# Designing a minibinder against a Cellulomonas DUF222 protein

The target is a DUF222 domain-containing protein from Cellulomonas.

Target sequence: MAASVPVGTPDLRLVRTYLSDHLMGATGVISRVEWMTERYAGTSAAPVLERLRDELHQERRVLRGLAEHLDITLSPWKPTAAAVAERVGRLKPNGRAVSRSPLSLHLELEAIRSGVAGKRSLWATLEVWSGPLGLDAGRFVALRRQADAQVASVDALAERVRTVAFAPDEVVPDVTEDPSPV

Starting binder: SDEDELRAYGEKLLEDPEAFYGPYVSDEVREALLDAFRIAATGDQKKFRAAGKRAVEAIERFQAELDQ

A model of the two together, with the target as the first chain:
């Protein structure tokens, strides 16, 4: 398969908009994963969530450093607005977002998967434009592969929840109760 | 400008705040959100970030109450 070749010189205004939007989205995804890491501590989901939390924080630092390197000032109010909107969004589906119900987890995993897939697209796009932007393509290859692994991890959890997503409350999937081996 | 964007954002939310947060929030959460929207409408980014942090904290307290 031929390598993707970017067309022309990058318009830094478009790059600024793209990075700012992804930084805002990253803050929202991180807020959700932090909440989930606390909520699902001690379950079989915990290792995946903890790794995702840590990797997303590191990746956000990379994104901020990239903006600084490109002399792009990101609007500092947008991540705050995204964090507020994400927290309000948790309140609407029947007010039981704090429960460990299979439906709550299923919806949370869908939201995380969407966010991680968008982040994968971010790294893939920066990989294509790394040359014209004066950036190291290898860095974005690694980040794209990390996003692939993150999507796979989320998909594996989602598969375990999918068959019980609408089940009665007394049905508890393994990911919400930890039968941890000792 | 960043200030103009923030001002427009706050003004839009103040037109119908309940469309943003819905009918079921505590008085504490409602007041914190309205405070953040009013501050956004001034365009003051530093104050908005502080107000937004307070709103997140109020929402977290409210969610903790729902977890009882």
């Amino acid at each position: 398969m031929a390598a993707s070749v970017p067309v022309g010189t990058p318009d830094l205004r478009l790059v600024r908009t793209y990075l700012s939007d992804h930084l805002m989205g990253a803050t929202g995804v991180i807020s959700r994963v932090e909440w989930m890491t606390e909520r699902y501590a001690g379950t079989s989901a915990a290792p995946v969530l903890e790794r995702l939390r840590d990797e997303l924080h590191q990746e956000r630092r990379v994104l901020r450093g990239l903006a600084e390197h490109l002399d792009i000032t990101l609007s500092p109010w947008k991540p705050t607005a995204a964090a507020v909107a994400e927290r309000v969004g948790r309140l609407k589906p029947n007010g039981r977002a704090v429960s460990r119900s299979p439906l709550s987890l299923h919806l949370e995993l869908e939201a995380i998967r969407s966010g991680v897939a968008g982040k994968r697209s971010l790294w893939a796009t920066l990989e294509v434009w790394s040359g014209p932007l004066g950036l190291d393509a290898g860095r974005f290859v690694a980040l794209r592969r990390q996003a692939d692994a993150q999507v796979a991890s989320v998909d594996a959890l989602a598969e375990r929840v999918r068959t019980v997503a609408f089940a009665p409350d007394e049905v508890v999937p393994d990911v919400t109760e930890d039968p941890s081996p000792v | 400008s960043d200030e103009d964007e923030l001002r427009a954002y706050g003004e839009k939310l103040l037109e119908d705040p309940e469309a943003f947060y819905g009918p079921y929030v505590s008085d504490e959460v409602r007041e914190a959100l309205l405070d953040a929207f009013r501050i956004a409408a001034t365009g003051d980014q530093k104050k908005f970030r502080a107000a937004g942090k307070r709103a997140v904290e109020a929402i977290e307290r409210f969610q903790a109450e729902l977890d009882q």

All structures and binding effects described here are predicted by computation, not measured in a laboratory.

## 1. Y9H

Is binding impaired by Y9H, in the binder's first helix?

Result: Yes, the prediction is severely impaired. Binder Y9 lies against target W77 and A81, whereas the histidine variant has no reliable bound position. A smaller, more polar ring probably suits this nonpolar patch poorly. The starting binder remains the parent sequence, the best design so far.

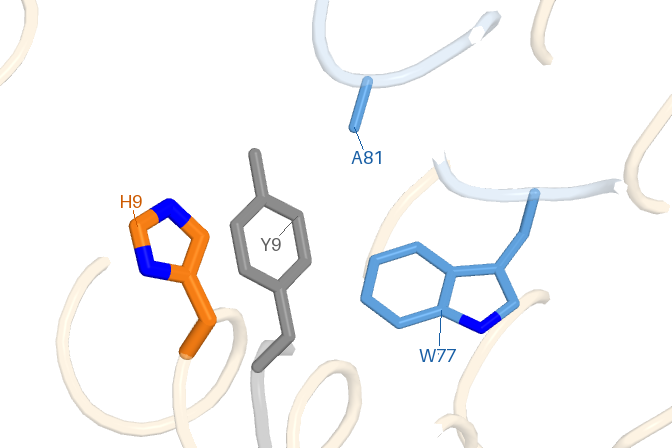
Y9H overlaid on the earlier pose near target W77 and A81, with the old side chain gray, the new one orange and target residues blue. In every panel, a dashed line is a polar contact in that particular model; the discussion ignores those that don't recur across predictions.

## 2. Y9F

What verdict would you give Y9F for binding the target?

Result: Neutral; predicted binding is about flat. F9 keeps target W77 and A81 and reaches M24, while binder Q63 loses touch with target L91. The six-membered ring seems to matter more than the hydroxyl. The parent sequence stays.

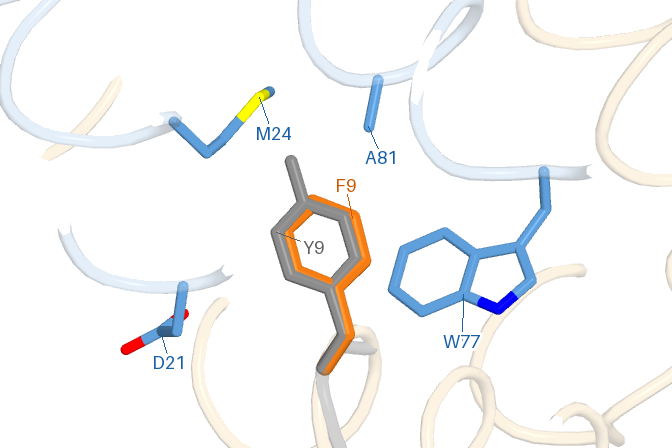
Y9F near target M24, W77 and A81, with the old binder overlaid on the new pose.

## 3. R49M

If R49M went into the binder's fourth helix, would the complex be more or less stable?

Result: More stable, in the model. Arginine touches only target P76, but methionine touches both P76 and W77. A flexible, uncharged chain plausibly fits these rings better. R49M enters the parent sequence.

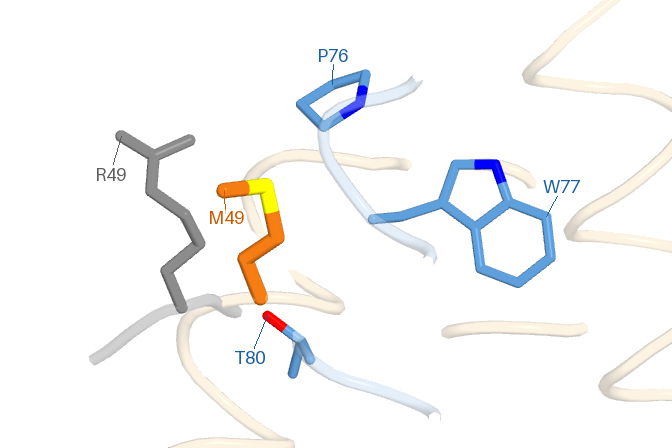
R49M beside target P76, W77 and T80.

## 4. E60D/L66I

Does E60D/L66I, in the fourth helix, compromise binding?

Result: No, predicted binding is essentially intact. D60 preserves the salt bridge to target R87. L66 rests against target R96, whereas I66 only grazes L91, and binder D2 loses a backbone hydrogen bond to target W77. The two edits could be harmless or could offset each other; neither is kept.

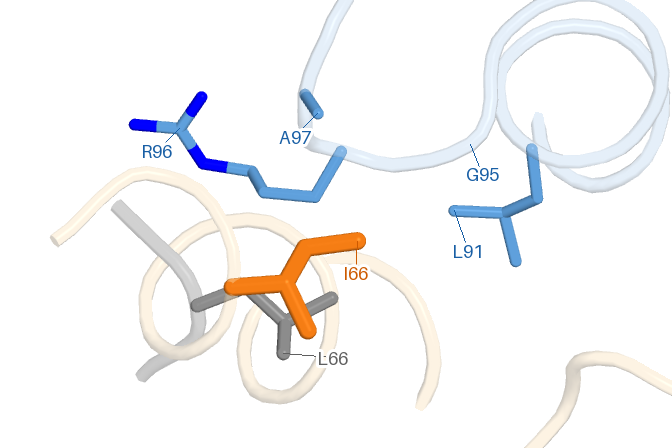
L66I near target L91, R96 and A97.

## 5. D2Y/D35E

Is binding impaired by D2Y/D35E, in the first and third helices?

Result: Not at all; it is predicted to improve. Binder D2 forms a salt bridge with target R16 and a hydrogen bond with S75. Tyrosine gives up the charge pairing but spreads across R16 and the T73 to P76 loop, hydrogen bonding to S20 and the backbone of T73 and S75. The backbone bond to W77 persists.

Binder position 35 has no lasting target contact either way, so tyrosine is the likelier contributor, though this variant does not isolate it. Both edits are carried forward.

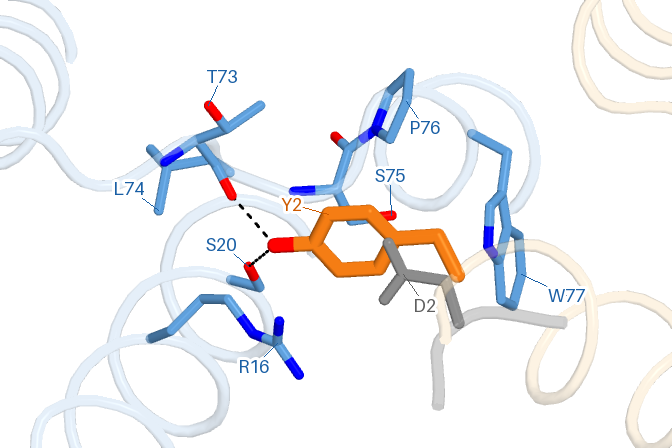
D2Y among target R16, S20 and T73 through W77.

## 6. L6V/E60Q

What verdict would you give L6V/E60Q, in the first and fourth helices?

Result: Very unfavourable; predicted binding falls steeply. No dependable pose emerges. Valine shortens the side chain that meets target W77, and glutamine removes the charge that pairs with target R87. Either or both could be responsible, and the parent sequence is unchanged.

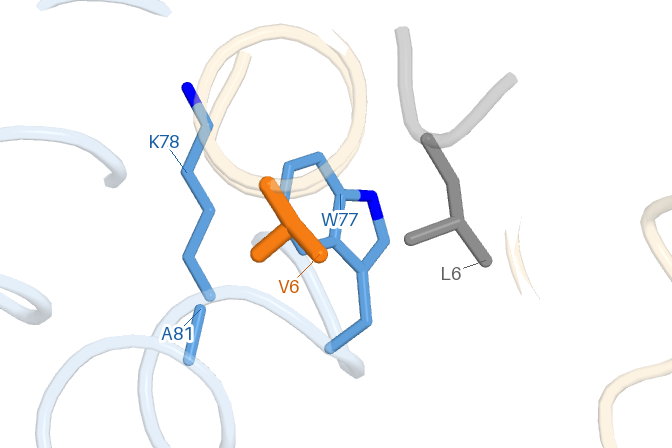
L6V overlaid on the earlier pose near target W77, K78 and A81.

## 7. I59F

With I59F in the fourth helix, would the complex be more or less stable?

Result: Far less stable, as computed. Binder I59 nestles against target R87 and L91, but the phenylalanine variant cannot be placed with confidence. The rigid ring may be too bulky for this space, so isoleucine stays.

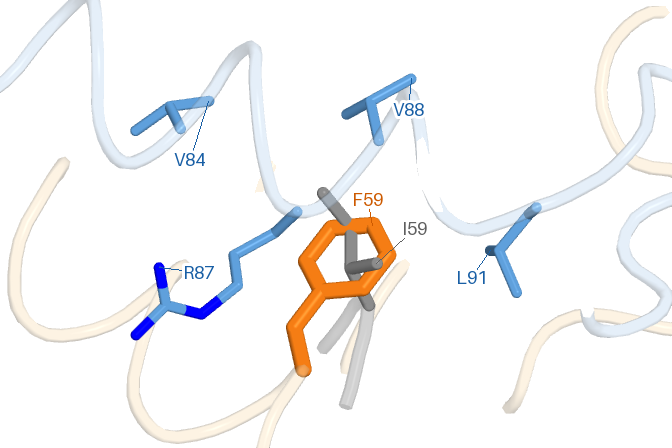
I59F near target V84, R87, V88 and L91.

## 8. E60D

Does E60D on its own compromise binding?

Result: It doesn't; it strengthens predicted binding. Both acids form a salt bridge with target R87, so the contacts do not explain the gain. The result hints that L66I offset a benefit in variant 4, although the parent sequence has since changed. E60D is adopted.

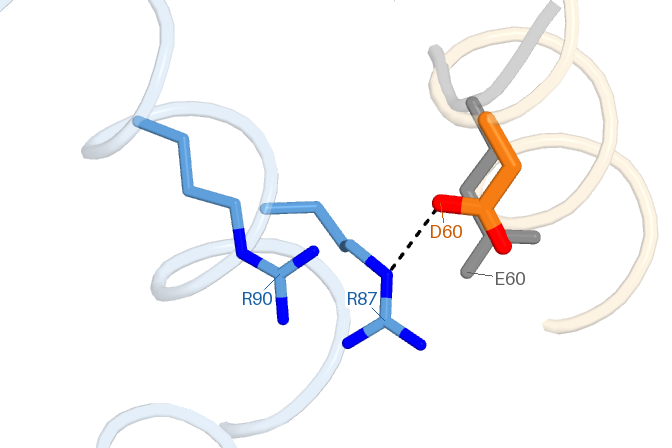
E60D beside target R87 and R90.

## 9. Y9F/K12E/V56A/Q63M

Is binding impaired by Y9F/K12E/V56A/Q63M, spread over the first and fourth helices?

Result: No; modelled binding is enhanced. F9 holds target W77 and A81, and binder position 12 stays clear of the target. A56 retains target R87 but gives up valine's contacts with A83 and V84. M63 adds target W35 to the R90 and L91 that glutamine touches, and binder D60 gains a salt bridge to R90.

Methionine's nonpolar reach and the added charge pair may both help, but no single edit can take the credit. All four join the parent sequence.

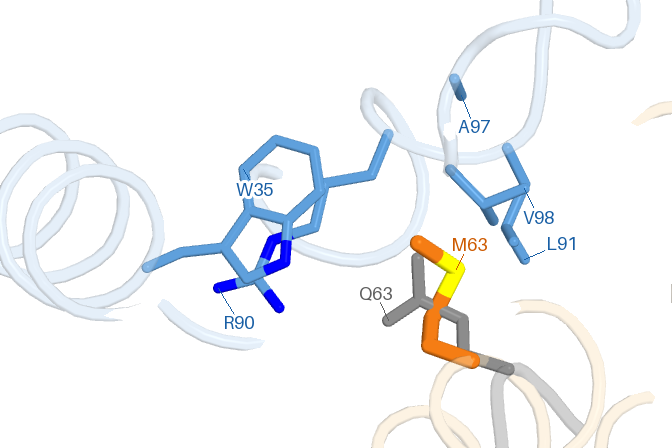
Q63M among target W35, R90, L91, A97 and V98.

## 10. Y2D/E12K/D44N/D60E

What verdict would you give Y2D/E12K/D44N/D60E?

Result: Unfavourable; predicted binding goes down. D2 regains the salt bridge to target R16 but loses most of tyrosine's loop contacts and its bond to S20. E60 pairs with target R87 but not R90. Binder position 12 and loop position 44 make no persistent target contact. The losses at 2 and 60 are the likely causes, and the variant is dropped.

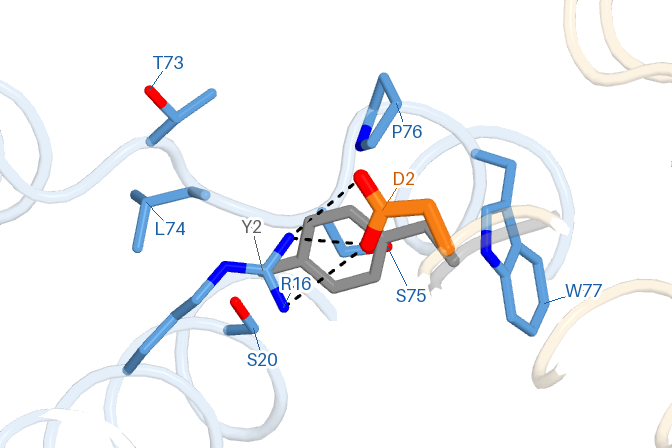
Y2D near target R16, S20 and T73 through W77.

## 11. Y2L

If Y2L went into the binder, would the complex be more or less stable?

Result: Less stable, by prediction. Leucine keeps only a contact with target S75 and the backbone bond to W77. A new salt bridge from binder E5 to target R16 does not make up the difference. Nonpolar bulk alone seems insufficient at this partly polar site, where tyrosine offers a broad ring and a hydroxyl. Y2 stays.

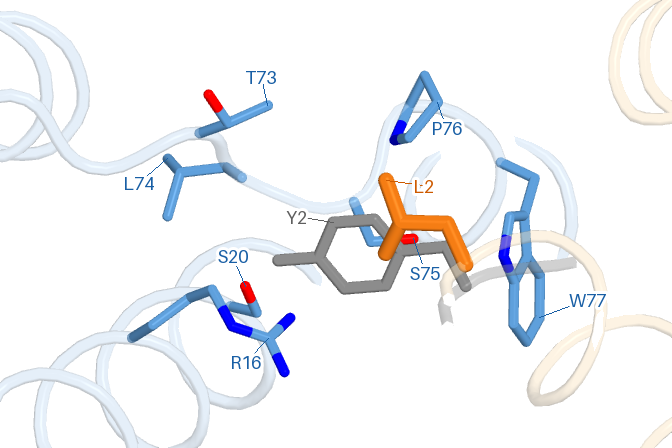
Y2L near target R16, S20 and T73 through W77.

## 12. L6F

Does L6F, in the first helix, compromise binding?

Result: Yes, predicted binding is badly compromised. F6 still meets target W77, and binder E5 now touches it too. However, binder Y2 loses its hold on target T73 and its backbone bond to W77. The larger ring may nudge the helix away from its best fit. Leucine is retained.

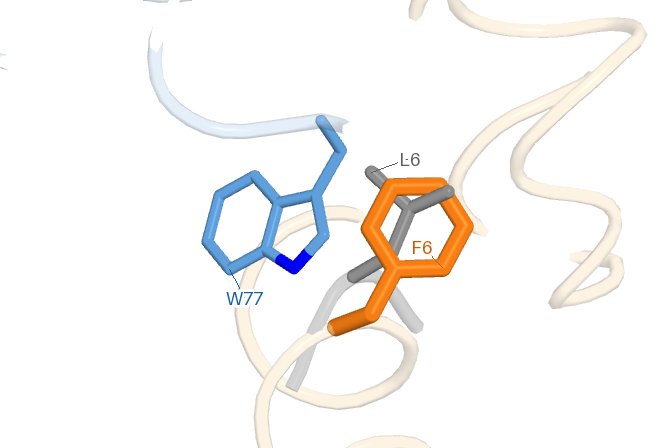
L6F beside target W77.

## 13. Y2I/V25N

Is binding impaired by Y2I/V25N?

Result: Yes, greatly, according to the model. No trustworthy pose is found. Isoleucine lacks tyrosine's ring and hydroxyl, while asparagine puts a polar group at a binder loop position that only brushes target L91. Losing Y2 probably contributes, given variant 11, but V25N may too. Neither edit is kept.

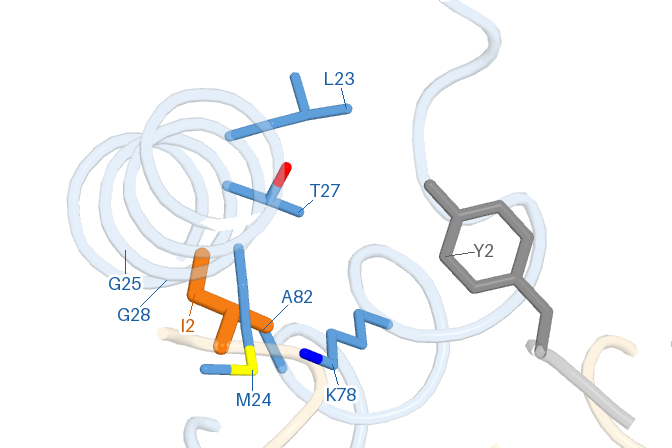
Y2I overlaid on the earlier pose, with target residues including M24, G25 and K78.

## 14. L33V

What verdict would you give L33V, in the third helix?

Result: Strongly unfavourable; computed binding drops sharply. L33 only skims target V84 and V88. V33 touches V88, but the binder shifts, and its Y2 loses target R16, S20 and the bond to T73. Binder E3 pairs with target K78 yet also approaches the like-charged D21. Leucine may support the binder's own shape and seating, and it stays.

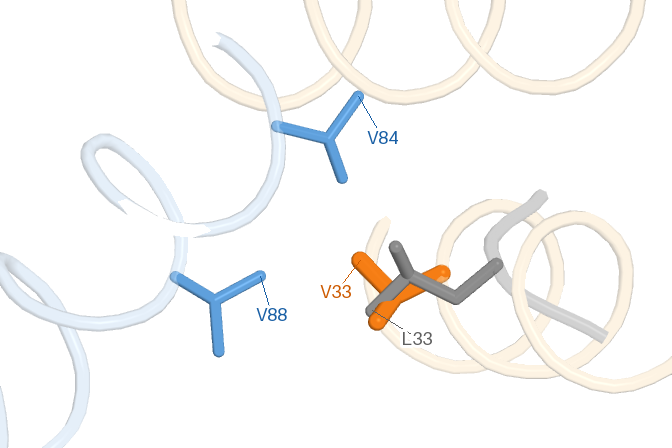
L33V near target V84 and V88.

## 15. Y24K/M49T/G52I/D60E

With Y24K/M49T/G52I/D60E, would the complex be more or less stable?

Result: Much less stable, the model predicts. The variant has no credible bound arrangement. Threonine shortens the side chain covering target P76 and W77, isoleucine adds bulk where glycine just brushes target T80 and V84, and D60E reverses a helpful edit. Y24, in a binder loop, has no stable target contact. The blame cannot be apportioned, and the parent sequence stands.

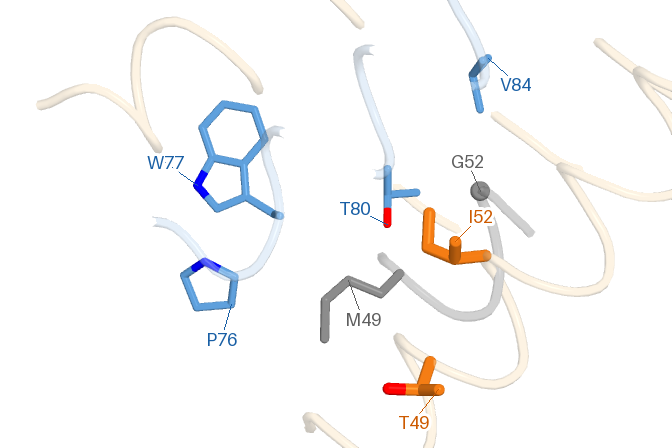
M49T/G52I overlaid on the earlier pose near target P76, W77, T80 and V84.

## The final design

The best design is variant 9, which carries D2Y/Y9F/K12E/D35E/R49M/V56A/E60D/Q63M. It is predicted to bind far better than the starting binder, with a confidently modelled interface.

Final sequence: SYEDELRAFGEELLEDPEAFYGPYVSDEVREALLEAFRIAATGDQKKFMAAGKRAAEAIDRFMAELDQ

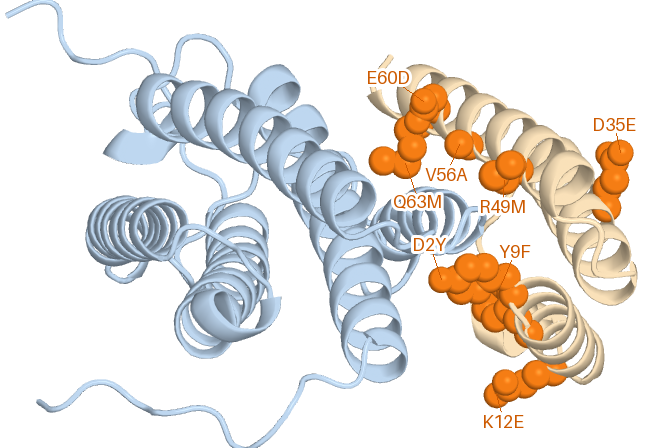
The final complex, with the target pale blue, the binder pale orange and side chains that differ from the start as orange spheres.

## What this target wants

The predictions favor nonpolar cover around target P76, W77 and A81, supplied by binder L6, F9 or Y9, F48 and M49. Beside this patch, they favor tyrosine at binder position 2, combining broad contact with hydrogen bonds to target S20 and the T73 to S75 backbone.

Farther along, binder F20 covers target V84, A85 and V88, while F62 and M63 meet L91. Acidic side chains answer the target's positive charges: binder E5 pairs with K78, D67 with R39, and D60, preferred over glutamate, with R87 and R90.

The predictions argue against histidine at binder position 9, leucine at 2, phenylalanine at 6 or 59, and valine at 33. Even a swap between nonpolar residues can disturb contacts elsewhere, so size and shape need to match the site as well as polarity does.